The starting design was a 116-residue nanobody, modeled against a largely helical surface of an anti-sigma factor antagonist from a Flavobacteriales bacterium.

Target sequence: MEFNYTLDKKKKHTVVKLIGNLIAENQTTELLNDIDEHIVDSFIYFVVDLSELDHMNSNGLNILINILTKSRNAGGETVITGLSEKISKLIVITKLNTVFAIADNQEEAVGMFNKEESWL

Starting nanobody sequence: EVQLVESGGGLVQAGGSLGLSCSASGLTSDIIWMGWYRQAPGKQREFVARIIGDIYTDYADTVKGRFTISRDNAKNTVYLQMNSLKPEDTAVYYCSSAVLDLGEYWGQGTLVTVSS

Predicted complex (target, then binder):
Amino acid sequence: MEFNYTLDKKKKHTVVKLIGNLIAENQTTELLNDIDEHIVDSFIYFVVDLSELDHMNSNGLNILINILTKSRNAGGETVITGLSEKISKLIVITKLNTVFAIADNQEEAVGMFNKEESWL
Amino acid sequence: EVQLVESGGGLVQAGGSLGLSCSASGLTSDIIWMGWYRQAPGKQREFVARIIGDIYTDYADTVKGRFTISRDNAKNTVYLQMNSLKPEDTAVYYCSSAVLDLGEYWGQGTLVTVSS
Repeated sequence: MEFNYTLDKKKKHTVVKLIGNLIAENQTTELLNDIDEHIVDSFIYFVVDLSELDHMNSNGLNILINILTKSRNAGGETVITGLSEKISKLIVITKLNTVFAIADNQEEAVGMFNKEESWL
Repeated sequence: EVQLVESGGGLVQAGGSLGLSCSASGLTSDIIWMGWYRQAPGKQREFVARIIGDIYTDYADTVKGRFTISRDNAKNTVYLQMNSLKPEDTAVYYCSSAVLDLGEYWGQGTLVTVSS
């Protein structure tokens, strides 16, 4: 099963769109390198859009945790959006709904960044 | 600093059982998950099992039905019960954990040898 992603730089944040099936850690080496490059360029706020992600497992959840950790270590933040019912249930049963900031859409996610000092 | 210490490795006959444990210390934030990876000689490290929070478990296909991961939150300790062991399970087993806002941590590893 194939996994793809896009990174799209906006005015002050990056949108990371995850596509297909995220089930193995080795699928994301390039993604995490690209995240690091965006952070070097001072893009430290991320919206991870899962609307085109068909499936993920605990390895996929760990990649989301890694992105969150990288952004927070740089002084930024990560917001997850586009949750399907299946992925939302996975986040709830793993209790990661207490770890991740979750928004209904990109506009709401950006609104969450407005509370961050380094965003303003 | 966060430290993970494994114990319980050793030599066991094929078909036998062995239990591993891993204790976390030095925590200044919550553990998101704890888990086990293994590395056989000459091979890449591979995922074995992970417990997220206190109930959600996931296993590599090669160990499903034979290995059981569990966690004691009061002791910040994760366990791996390994049953029906095969020579192919011979590896150094590493405990790993993601700690909220701190990142991922790894133990030094414990050797499990399964003889035929």

All structures and binding outcomes here were computed, and none was measured. Residues are numbered sequentially along each chain, without an antibody numbering scheme.

The nanobody's CDR2 loop supplied much of the interface. Its Ile52 and Tyr56 covered a patch formed by target Leu90, Ile93, Thr94 and Leu96, while its Asp54 paired with target Lys95. Binder Arg50, Asp58 and framework Tyr37 engaged a polar cluster of target Glu25, Ser58 and Asn59. In CDR1, Ile32 lay against target Ile65 and Trp33 hydrogen-bonded to target Asn62. In CDR3, Glu104 also bonded to that asparagine, and Asp101 formed a salt bridge with target Arg72. Each mutant was made from the best design so far and compared with it.

The first mutant modeled was I32G, and it appeared to impair binding. Glycine removed the CDR1 side chain that had rested on target Ile65, and no reliable pose emerged. Lost hydrophobic contact or a more flexible loop could have been responsible. The edit was dropped.

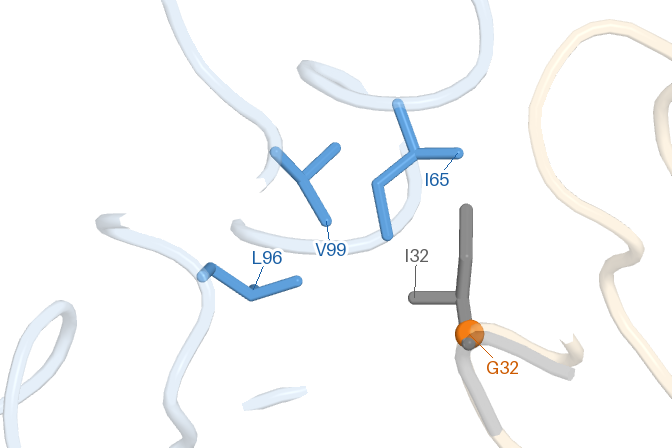
I32G laid onto the earlier pose, with the old side chain in gray, the new residue in orange, and target Ile65, Leu96 and Val99 in blue. These views use one predicted model apiece and draw its polar contacts as dashes; the description keeps to bonds found in a majority of the models.

Introducing Y56F was predicted to raise binding. The CDR2 ring lay against target Leu90, Ile93 and Thr94 both before and after, so no new contact explained the gain. Phenylalanine lacks only the hydroxyl of tyrosine, and this mostly nonpolar patch may have suited the less polar ring. Y56F was carried forward.

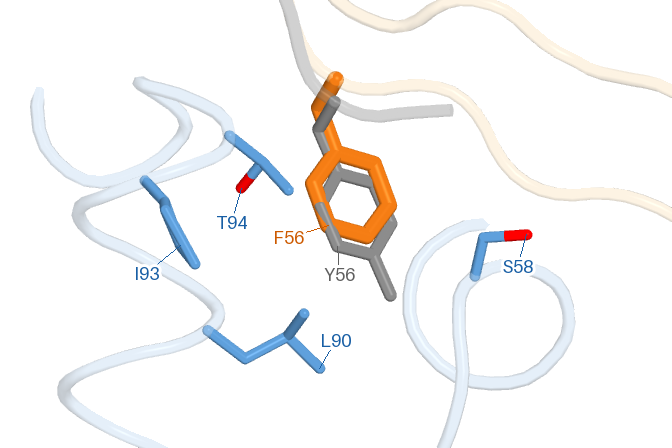
Y56F beside target Ser58, Leu90, Ile93 and Thr94.

With I52E, predicted affinity fell far below that of the best design so far. The CDR2 isoleucine had fitted against target Thr94 and Leu96, whereas the glutamate mutant could not be placed with confidence. Burying a carboxylate beside a leucine probably meant stripping away its water for little return.

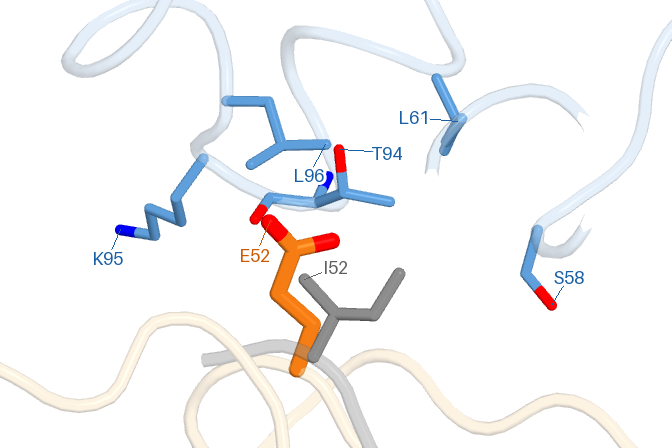
I52E laid onto the earlier pose, near target Leu61, Thr94, Lys95 and Leu96.

The mutant R50K was classed as strongly affinity-reducing in the prediction. Arg50 of CDR2 had formed a salt bridge with target Glu25 and hydrogen bonds to target Asn59 and Ser58, including the serine's backbone. Lysine kept the charge but gave no dependable pose, suggesting that its amine could not replace the broad, flat array of donors on arginine.

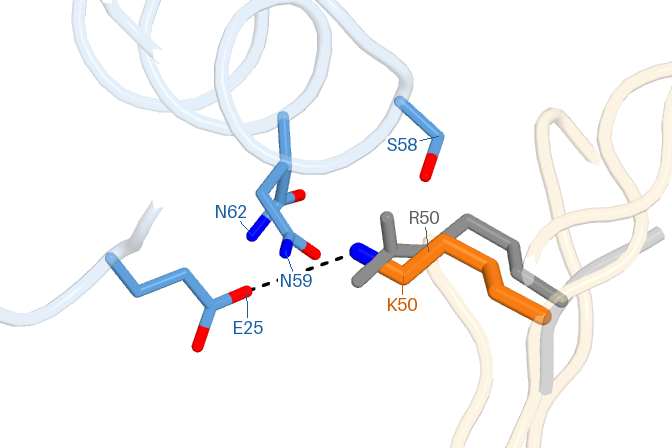
R50K with target Glu25, Ser58, Asn59 and Asn62.

D101E made a far worse predicted binder. Both aspartate and glutamate formed a salt bridge from CDR3 to target Arg72, so the contacts did not explain the loss. The extra methylene may have forced a less favorable geometry on the side chain or the loop.

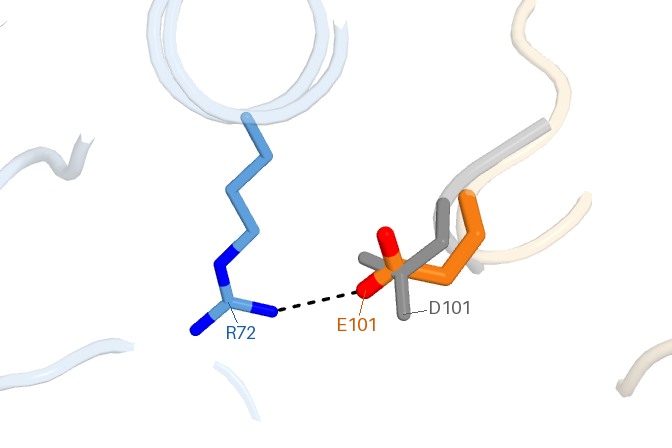
D101E with target Arg72.

When F56D was modeled, it appeared to impair binding severely. A short, charged side chain replaced the CDR2 ring that had covered target Leu90, Ile93 and Thr94, and the binding mode became uncertain. Together with the tyrosine comparison, this suggested that the position favored nonpolar bulk. Binder Phe56 stayed.

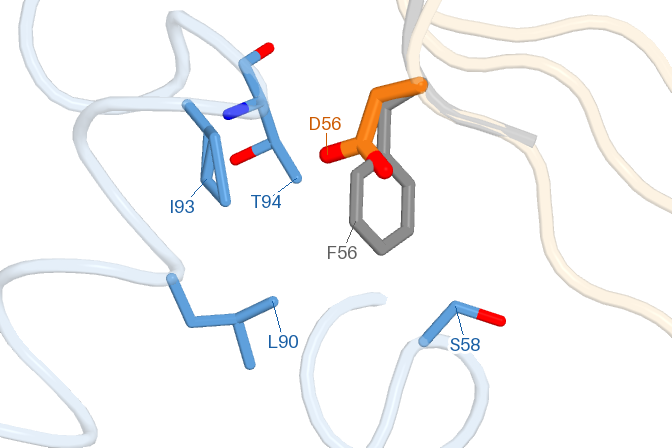
F56D laid onto the earlier pose, beside target Leu90, Ile93 and Thr94.

Introducing D101G lowered predicted binding sharply. Glycine left this CDR3 position without a carboxylate for target Arg72, and no convincing complex was found. The missing charge and a looser backbone may both have contributed, although glutamate had already indicated that charge alone was insufficient.

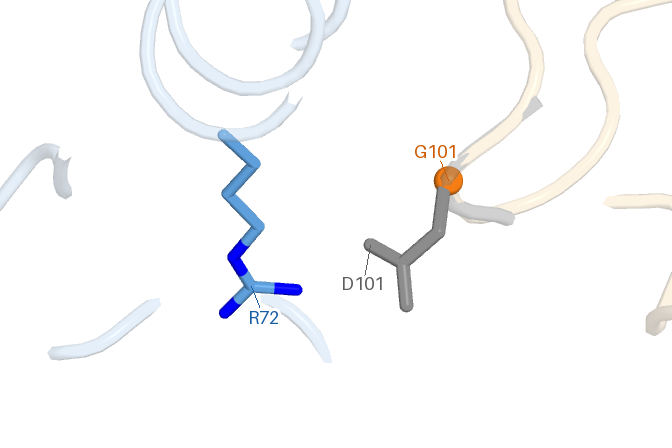
D101G with target Arg72.

The computed affinity of E104L was greatly diminished. Glu104 of CDR3 had hydrogen-bonded to target Asn62, which a leucine side chain cannot do, and the mutant had no well-defined placement. This amide on the target seemed to call for a polar partner, so hydrophobicity was probably no substitute here.

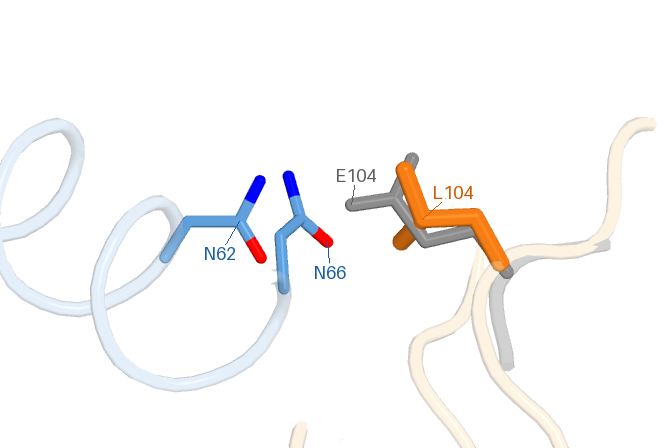
E104L laid onto the earlier pose, near target Asn62 and Asn66.

The prediction classed G53F as strongly affinity-enhancing. Gly53 of CDR2 had made no consistent contact, but the new ring lay against target Lys95 and Val99. Binder Ile55 also gained contact with that lysine, and binder Glu104 gained a hydrogen bond to target Asn66. The ring probably covered unused nonpolar surface, which the hydrocarbon stem of a lysine can offer as well as a valine. G53F joined Y56F in the best design so far.

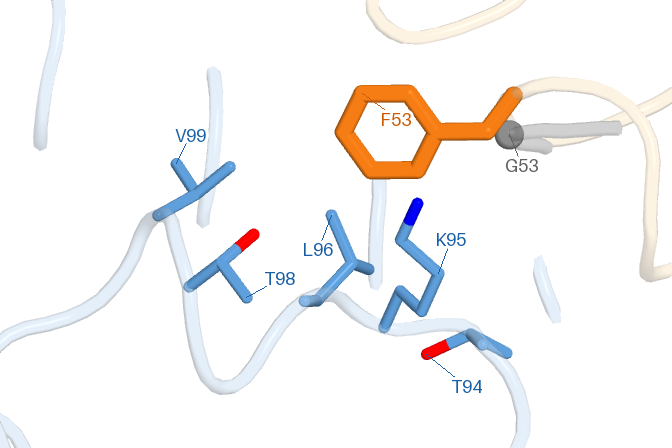
G53F among target Thr94, Lys95, Leu96, Thr98 and Val99.

I52N gave a much weaker binder in the model. Asparagine is close to isoleucine in size, yet the CDR2 contacts with target Thr94 and Leu96 gave way to an unresolved pose. Because a neutral amide fared badly too, the earlier glutamate result likely reflected lost hydrophobic fit and not just added charge.

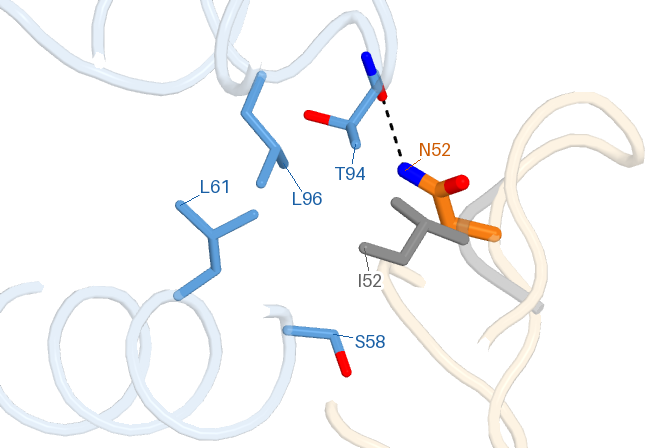
I52N with target Ser58, Leu61, Thr94 and Leu96.

R50D was modeled next and appeared to weaken binding greatly. The edit removed the CDR2 arginine's bonds to target Glu25, Ser58 and Asn59, and no trustworthy pose remained. In the original arrangement, aspartate would probably have been too short to span these partners and would have repelled the glutamate.

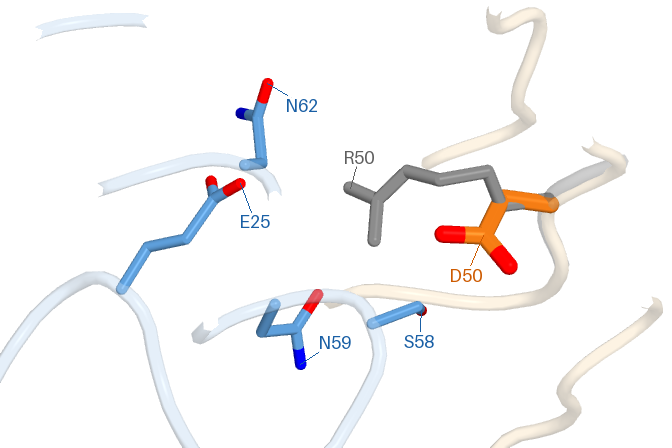
R50D laid onto the earlier pose, with target Glu25, Ser58, Asn59 and Asn62.

Introducing D101T was predicted to lower binding by a wide margin. The CDR3 salt bridge to target Arg72 disappeared, and the nanobody took a different pose in which the threonine only grazed target Ile93. Taken with the glutamate and glycine mutants, this suggested that both the charge and the short reach of aspartate mattered.

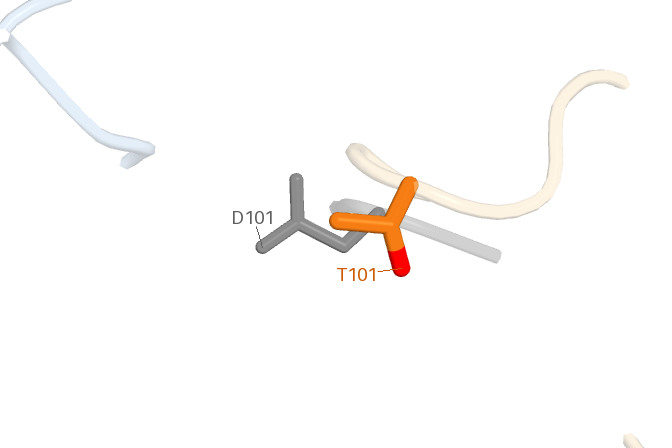
D101T with the old binder laid onto the new pose and no target residue close enough to draw.

For R50Q, computed affinity dropped far below that of the best design so far. The nanobody shifted, and the CDR2 glutamine hydrogen-bonded to target Thr98 in place of the arginine's network around target Glu25, Ser58 and Asn59. Neither a neutral donor nor the charge of lysine had sufficed, implying that arginine's combination of charge and shape anchored the pose.

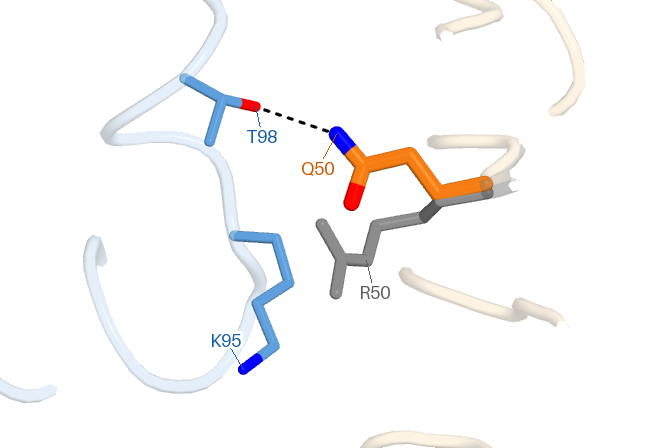
R50Q with the old binder laid onto the new pose, near target Lys95 and Thr98.

The mutant I55N was predicted to be strongly affinity-reducing. Ile55 of CDR2 had leaned on target Lys95 since the G53F edit, whereas asparagine found no steady partner and the pose changed. A position outside the original interface had apparently become part of its nonpolar support, and the isoleucine was retained.

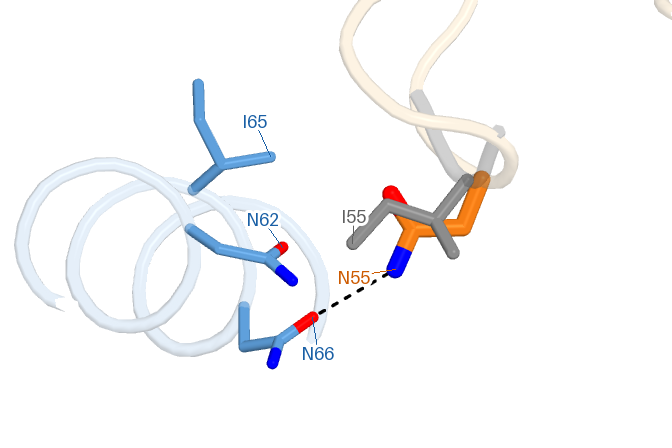
I55N with the old binder laid onto the new pose, near target Asn62, Ile65 and Asn66.

A98H made a better predicted binder. The small CDR3 alanine had only brushed target Asn62 and Ile65. Histidine reached across target Ile65, Asn66 and Thr69 and hydrogen-bonded to the threonine. Its ring likely suited this mixed helical surface by supplying bulk and polarity together. A98H was carried forward with G53F and Y56F.

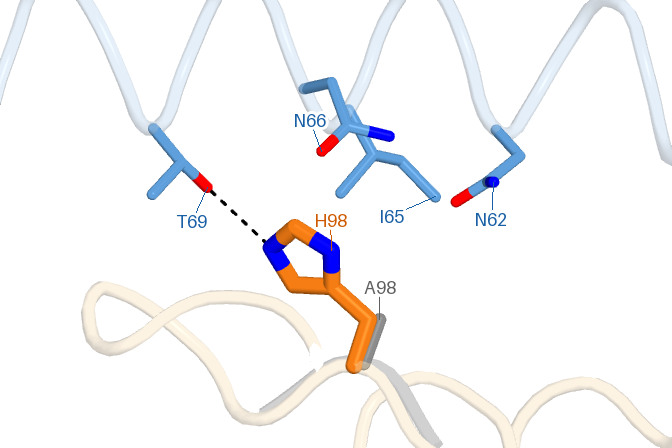
A98H beside target Asn62, Ile65, Asn66 and Thr69.

As modeled, H98F appeared to impair binding severely. The CDR3 phenylalanine still lay against target Ile65, Asn66 and Thr69, but the hydrogen bond to the threonine was gone, as was the one between binder Glu104 and target Asn66. Filling the space was apparently not enough without these polar interactions, and histidine was kept.

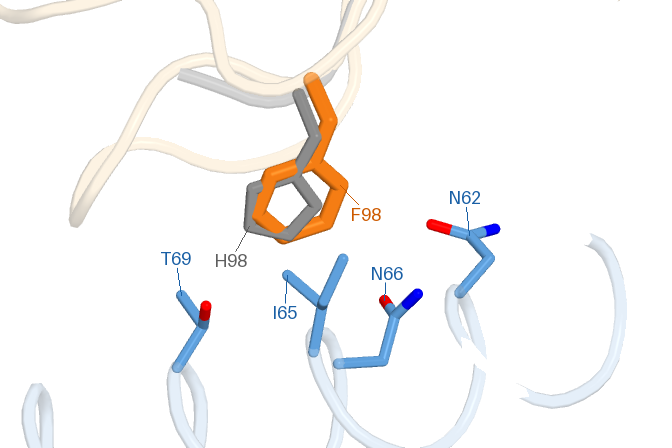
H98F beside target Asn62, Ile65, Asn66 and Thr69.

The best design overall was G53F/Y56F/A98H, which had a confidently modeled interface and was predicted to bind far better than the starting nanobody.

Final sequence: EVQLVESGGGLVQAGGSLGLSCSASGLTSDIIWMGWYRQAPGKQREFVARIIFDIFTDYADTVKGRFTISRDNAKNTVYLQMNSLKPEDTAVYYCSSHVLDLGEYWGQGTLVTVSS

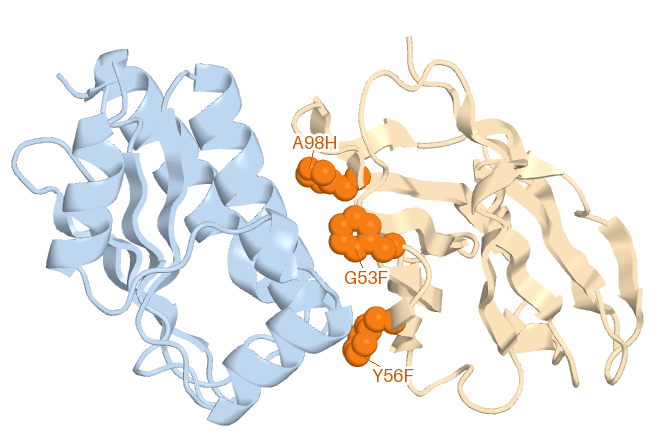
The final complex, with the target in pale blue, the binder in pale orange and the side chains of G53F/Y56F/A98H as orange spheres.

The predictions favored a binder that met the target's surface from Leu90 to Val99 with nonpolar CDR2 side chains: isoleucines at binder positions 52 and 55 and phenylalanines at 53 and 56. The polar parts of the site favored closely matched partners, namely binder Arg50 for target Glu25, Ser58 and Asn59, binder Asp101 for target Arg72, and binder Glu104 for target Asn62 and Asn66. Around target Ile65 and Thr69, the preferred combination was the binder's hydrophobic Ile32 and its hydrogen-bonding His98. Binder Trp33, Tyr37, Phe47 and Asp58 also touched the target but were never varied.

The predictions argued against polar or charged residues in the CDR2 hydrophobic patch, glycine in place of a contacting side chain, and purely nonpolar residues at binder positions 98 and 104. Even charge-preserving swaps at binder positions 50 and 101 were costly. Predicted binding rose when those anchors were left intact, a hydroxyl was removed from the nonpolar patch, and small residues with little contact were enlarged to match the chemistry of the surface opposite them.